The surface covered by the binder on this bacterial nucleoid DNA-binding protein from Pseudomonadota comprised an exposed strand edge and an adjoining patch of aromatic and aliphatic side chains, bordered by lysine-rich helices. The binder, an 81-residue minibinder, paired its first strand with that edge, laid its second helix across the patch and rested its first helix near the target's C-terminal helix.

Target sequence: MAVVKSEIIKQLKKSYPNFENKILSKIVDTILKEIKESLKRNESCEIRKFGRWSTKIQKPSIRRNPKSGQKVHINAKKVVRWKMSKELFRKLNNDEE

Starting binder sequence: MSISERELRRAERFLLRAVRSGRGVTMEFVAAPGNTVDATVEDSSGRSVTVRVVADDAVDGIVDAFMLIVMRARDAAERAQ

Co-folded model of the target and the binder:
């Protein structure tokens, strides 16, 4: 947890060198909290310059194993998906700010 | 949270290669038994790399893995210039 937050602050410092680390830390905390709360509520959220999050619950199902013919229970599971924003895609491919 | 540095580097490199090849990137996260989260980085051609994250809270593990992979990829892309 602290390692991930420290890495994020390090990157933000490169973009906003005049901001104090205390201020950057508060910004990071707020962003991470909003993402986590949205995922807990199974909602989507969008983070500018990063992308869009969505959450899906795959329902329990019964499937047949095509080789054995036996029924297999597929348990319900939470699937979280993230799609890269065009801004991030462009930044990784060039040096535009 | 626990994540292998080797797996993390592999996901970082995969993400950058996919983007540099003009391919879109998505990530998919699935909670698994034993306080683990499987984080899969997939490109538009269907190729993927999966990283296993051990975390007490699945949501925390998902967010941390995502941020770590993306931030490392950004850092690597900036160093290449």
């Amino acid at each position: 947890m602290a390692v991930v937050k420290s890495e994020i602050i390090k990157q933000l410092k490169k973009s906003y060198p005049n901001f104090e680390n205390k201020i950057l830390s508060k910004i990071v905390d707020t962003i991470l909290k909003e993402i986590k709360e949205s995922l807990k509520r199974n909602e989507s959220c969008e983070i500018r310059k990063f992308g869009r999050w969505s959450t899906k619950i795959q329902k329990p199902s019964i499937r047949r194993n095509p080789k054995s013919g036996q029924k297999v229970h597929i348990n319900a599971k939470k699937v979280v998906r993230w799609k890269m924003s065009k801004e991030l895609f462009r930044k990784l491919n060039n040096d535009e700010e | 949270m626990s994540i292998s540095e080797r797996e993390l580097r592999r996901a970082e490199r995969f993400l950058l290669r996919a983007v540099r090849s003009g391919r879109g990137v998505t990530m998919e996260f699935v909670a698994a038994p034993g306080n683990t989260v499987d984080a899969t980085v997939e490109d538009s051609s269907g190729r993927s790399v999966t990283v296993r994250v051990v975390a007490d809270d699945a949501v925390d593990g998902i967010v941390d893995a995502f941020m770590l992979i993306v931030m490392r990829a950004r850092d690597a892309a900036e160093r290449a210039q």

All structures and binding effects described here were computed, and none was measured. Each mutant was made from, and compared with, the incumbent, meaning the best design up to that point.

The binder mutant G24L/E78R was predicted to bind about as well as the start, which remained the incumbent. Leucine in the loop settled against target F89, which glycine had only grazed, while arginine replaced a salt bridge to target K14 with a contact between like charges. A gain and a loss may have cancelled.

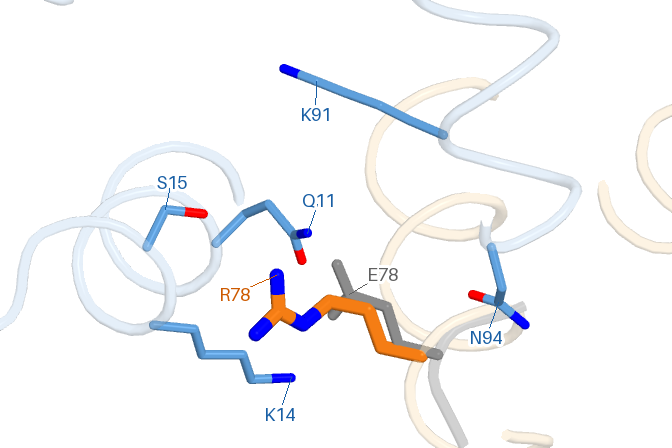
E78R, with the old side chain in gray, the new one in orange and target Q11, K14, S15, K91 and N94 in blue. In every panel, a dashed line is a polar contact in that particular model; a bond that most other predictions lack is treated as absent in the text.

T26V left predicted binding essentially unchanged and was not kept. This first-strand side chain exchanged its contact with target K83 for one with target R81, suggesting that the threonine hydroxyl contributed little.

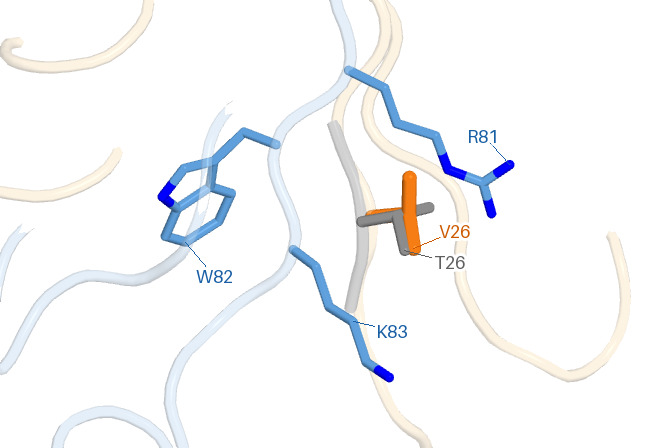
T26V beside target R81, W82 and K83.

V19Q/F29L was predicted to bind far worse and was discarded. Binder V19 had nestled among target M84, F89 and L92, and binder F29 had lain against target W53 and V80. The mutant could not be placed reliably on the target. A polar amide among hydrophobic neighbours and the loss of an aromatic ring were both plausible causes.

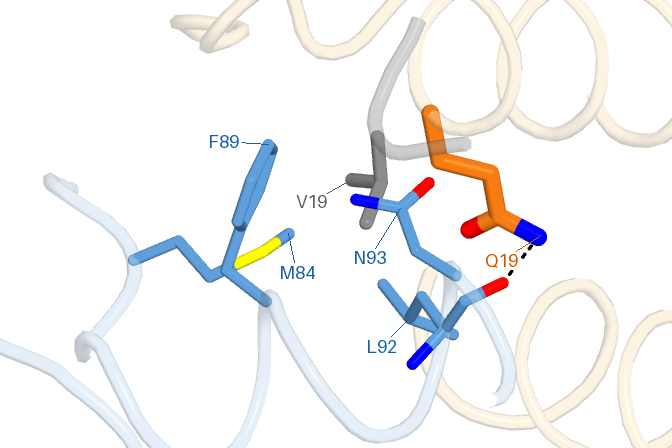
V19Q among target M84, F89, L92 and N93.

R20P/D60H was inferior by the score and was dropped. Binder R20 had made a backbone hydrogen bond with target N93, and binder D60 a salt bridge with target K36. Proline may have distorted the first helix, and histidine removed a complementary charge, but the modelled complex was too uncertain to confirm either explanation.

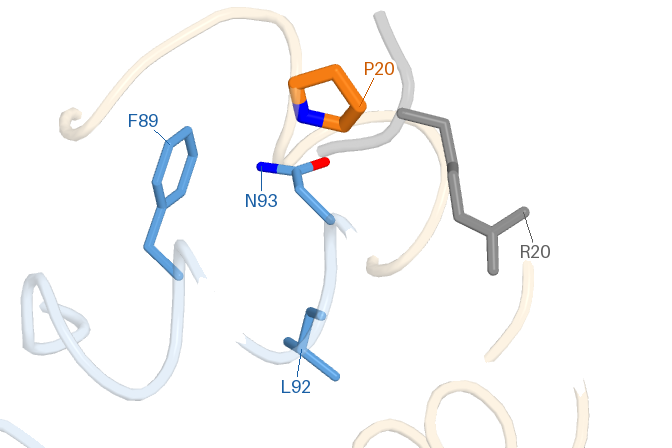
R20P near target F89, L92 and N93.

I62A was predicted to improve binding and became the incumbent. In the second helix, isoleucine had touched target W53 and V80, whereas alanine reached only V80. Binder V63 gained target I35, binder M1 met target V4, and the salt bridge from binder D60 moved from target K36 to K40. The smaller residue probably allowed the helix to seat more comfortably.

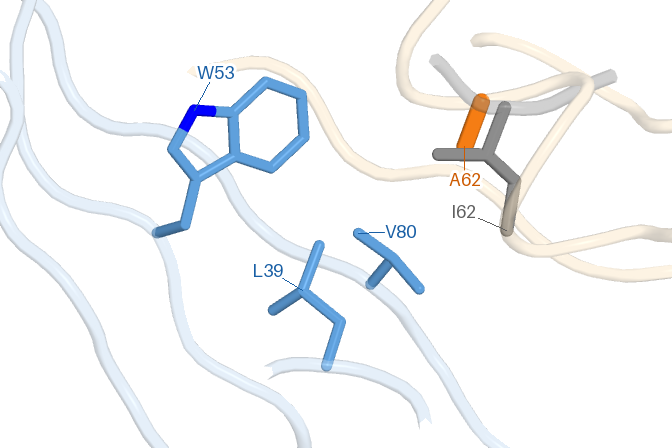
I62A with target L39, W53 and V80.

A58L/F66T was predicted to bind far better, and both mutations were carried forward. Leucine engaged target K78 and V80 from a second-helix position that had lacked a steady contact. Threonine retained phenylalanine's partners, target F50, W53 and W82. Binder M67 now reached target W53 as binder F29 lost it, and binder M71 met target E7. Added hydrophobic contact and reduced crowding could both have helped, but their shares were not separated.

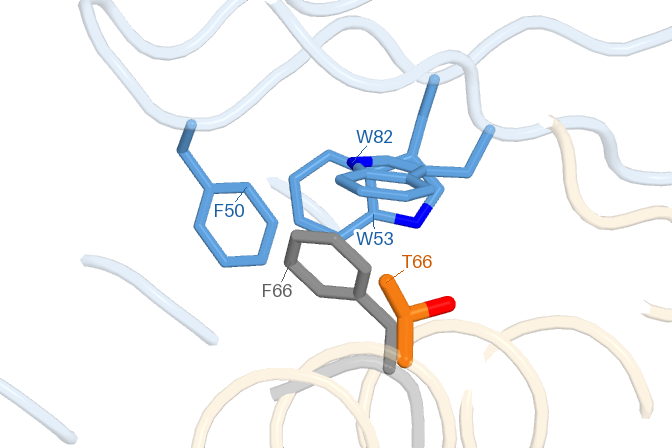
F66T facing target F50, W53 and W82.

By the score, E28R/R74E was level with the incumbent, which stayed. Glutamate at binder position 74 turned a like-charge approach to target K91 into a salt bridge but gave up a hydrogen bond to target Q11. On the strand, the new arginine lost target V79 and only brushed V80 and R81, possibly offsetting any benefit.

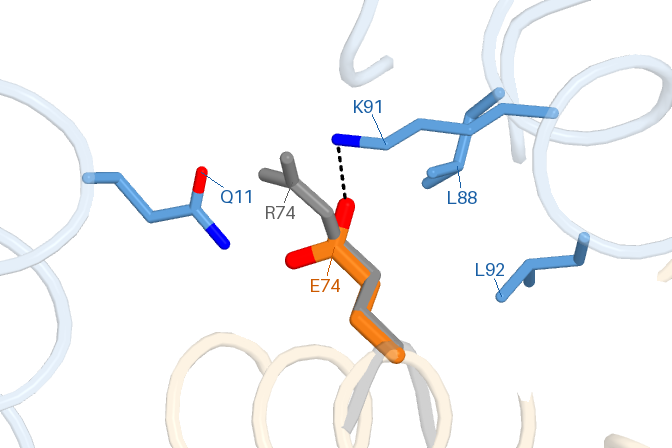
R74E with target Q11, L88, K91 and L92.

V25I/F29Y made no appreciable difference to predicted binding and was set aside. The two strand residues kept their respective contacts and backbone hydrogen bonds with target M84 and V80, as might be expected of conservative changes in a pairing made through the main chain.

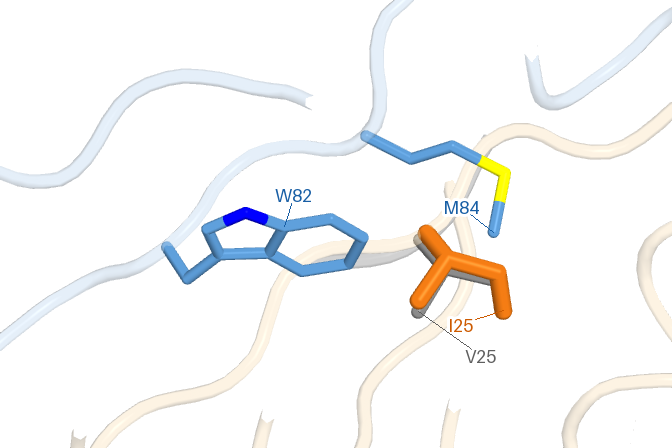
V25I beside target W82 and M84.

L15M/V63T was predicted neither to improve nor to impair binding, so the incumbent stood. Methionine in the first helix kept target M84 and extended to L92, while threonine in the second kept target I35 and K36 but lost W53. Hydrophobic contact seemed to have been redistributed with little net gain.

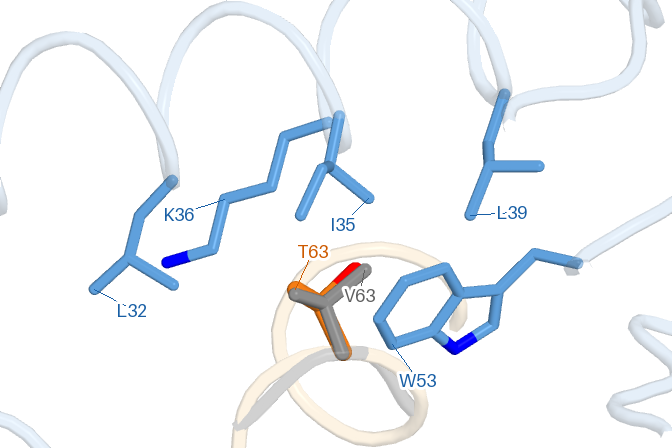
V63T among target L32, I35, K36, L39 and W53.

D57Y/T66F was predicted to impair binding and was rejected. The loop aspartate had scarcely reached target K40, and tyrosine found no lasting partner. Phenylalanine met the same target aromatics as threonine, and binder F29 regained target W53, but binder M67, V70 and R74 lost target W53, W82 and L88, respectively. This suggested that bulk at position 66 held neighbouring helix residues away, although a cost from D57Y could not be excluded.

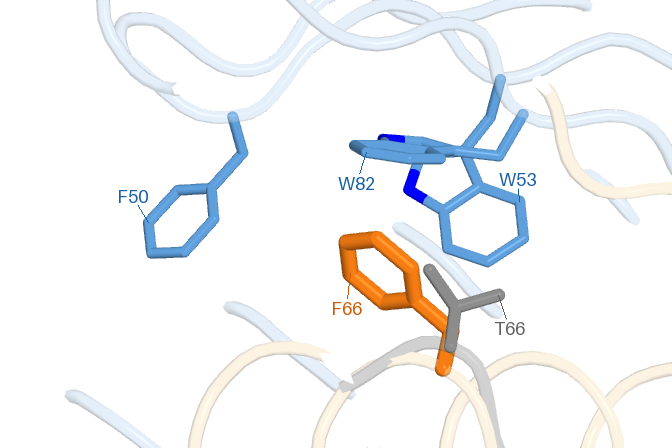
T66F facing target F50, W53 and W82.

V19T/T26Y roughly tied with the incumbent by the score and was not retained. Threonine lost target M84 but preserved the contacts with F89 and L92 and the backbone hydrogen bond to N93; tyrosine lay against target K83 as its predecessor had. Binder position 19 apparently tolerated some polarity in a side chain shaped like valine.

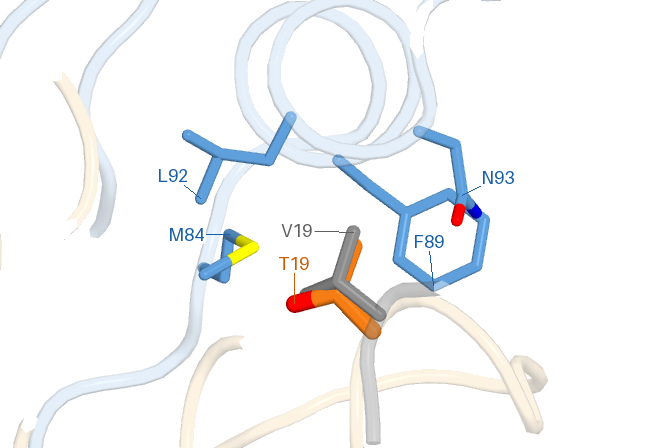
V19T among target M84, F89, L92 and N93.

For R23M/F29Y, predicted binding was about the same, and neither mutation was adopted. The loop residue still only skimmed target F89, and tyrosine reproduced phenylalanine's interactions with target V80 without finding a target partner for its hydroxyl.

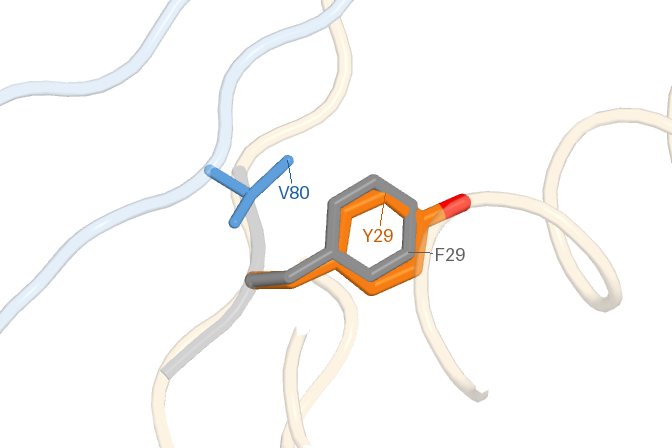
F29Y beside target V80.

Q81F was neutral by the score and was left out. The binder's terminal residue lost a hydrogen bond to target N94 while staying in contact with it, which implied that this peripheral bond mattered little.

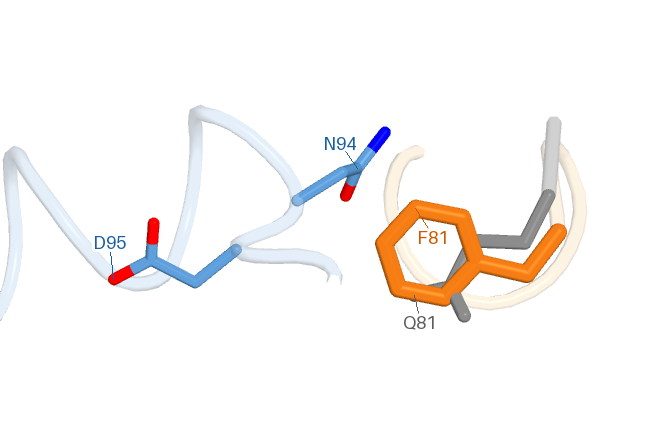
Q81F near target N94 and D95.

R20K/R74L was superior by the score and took over as the incumbent. Where binder R20 had only grazed target L92 and N93, lysine hydrogen-bonded to the backbone of the former and rested on the latter. Leucine gave up arginine's hydrogen bond to target Q11 but touched Q11, L88, K91 and L92 without bringing a positive charge near K91. Since R74E had also removed that repulsion in a mutant with no net gain, a nonpolar side chain may have suited the target leucines better, though the accompanying mutations could equally explain the difference.

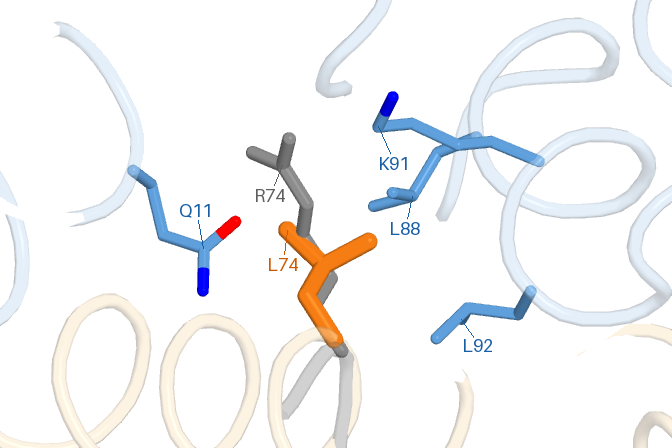
R74L with target Q11, L88, K91 and L92.

V63S/T66M was predicted to impair binding severely and was discarded. Serine kept target K36 and W53 but lost I35. Methionine contacted the same aromatics as threonine, yet binder M67 again lost target W53 while binder F29 regained it. The resemblance to T66F pointed to crowding, perhaps compounded by poorer hydrophobic cover at position 63.

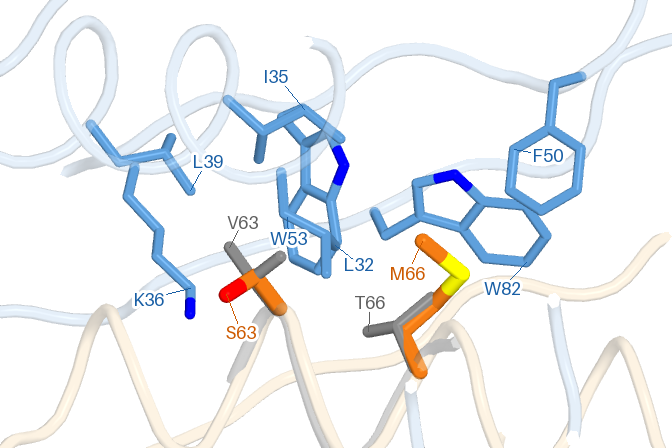
V63S/T66M with target L32, I35, K36, L39, F50, W53 and W82.

M27W/M71H was predicted to bind worse and was not kept. Histidine retained target E7, I8 and Q11 but lost methionine's contact with F50. Tryptophan stayed paired with target W82, yet the nearby backbone hydrogen bond between binder V25 and target M84 disappeared, as did the contact of binder M67 with target W53. Either a strand disturbed by bulk or a polar ring beside the hydrophobic patch could have been responsible.

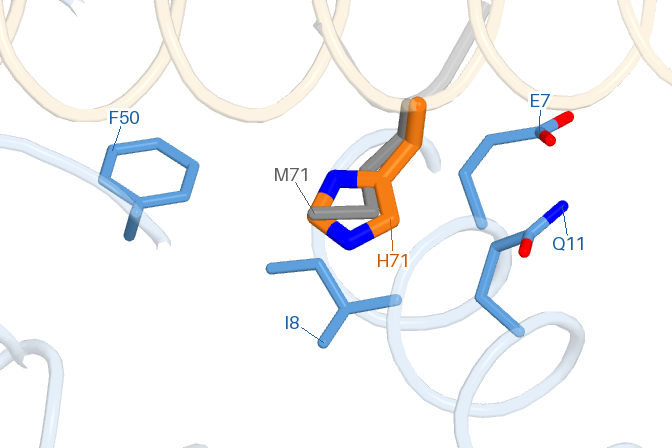
M71H among target E7, I8, Q11 and F50.

V19I/V25L was comparable to the incumbent by the score and did not replace it. Isoleucine added contact with target N93, leucine maintained the pairing with target M84, and binder K20 lost its hydrogen bond to target L92. Slightly larger aliphatic residues appeared to fit without advantage.

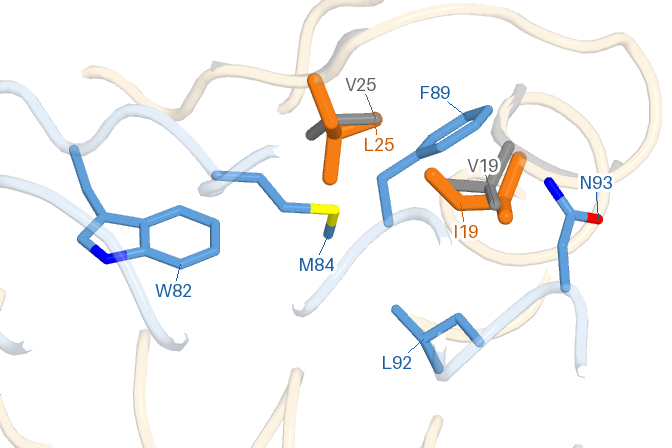
V19I/V25L with target W82, M84, F89, L92 and N93.

The best design overall therefore carried R20K/A58L/I62A/F66T/R74L. It was predicted to bind far better than the start, and its interface was modelled with confidence.

Final binder sequence: MSISERELRRAERFLLRAVKSGRGVTMEFVAAPGNTVDATVEDSSGRSVTVRVVADDLVDGAVDATMLIVMRALDAAERAQ

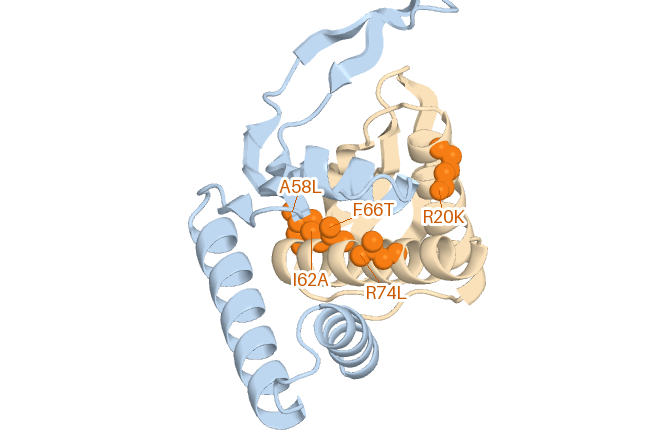
The whole final complex, with the target in pale blue, the binder in pale orange and the side chains that differ from the start as orange spheres.

Taken together, the predictions favored a binder whose V25, M27 and F29 paired through the backbone with target M84, W82 and V80, and whose second helix fitted closely over target F50, W53 and W82. That helix did best with small residues at 62 and 66, surrounded by hydrophobic side chains at 58, 63, 67, 70, 71 and 74, although threonine was tolerated at 63. Acidic binder residues at 60, 64, 75 and 78 met the bordering lysines, while a compact branched residue at 19 and lysine at 20 engaged the target's C-terminal helix. Changes at binder positions 23, 26 and 81 appeared to matter little.

The predictions most consistently disfavored mutants with a bulky residue at binder position 66. With less certainty, because each was seen in only one double mutant, they also argued against glutamine at 19, proline at 20, tryptophan at 27, leucine at 29, serine at 63 and histidine at 60 or 71.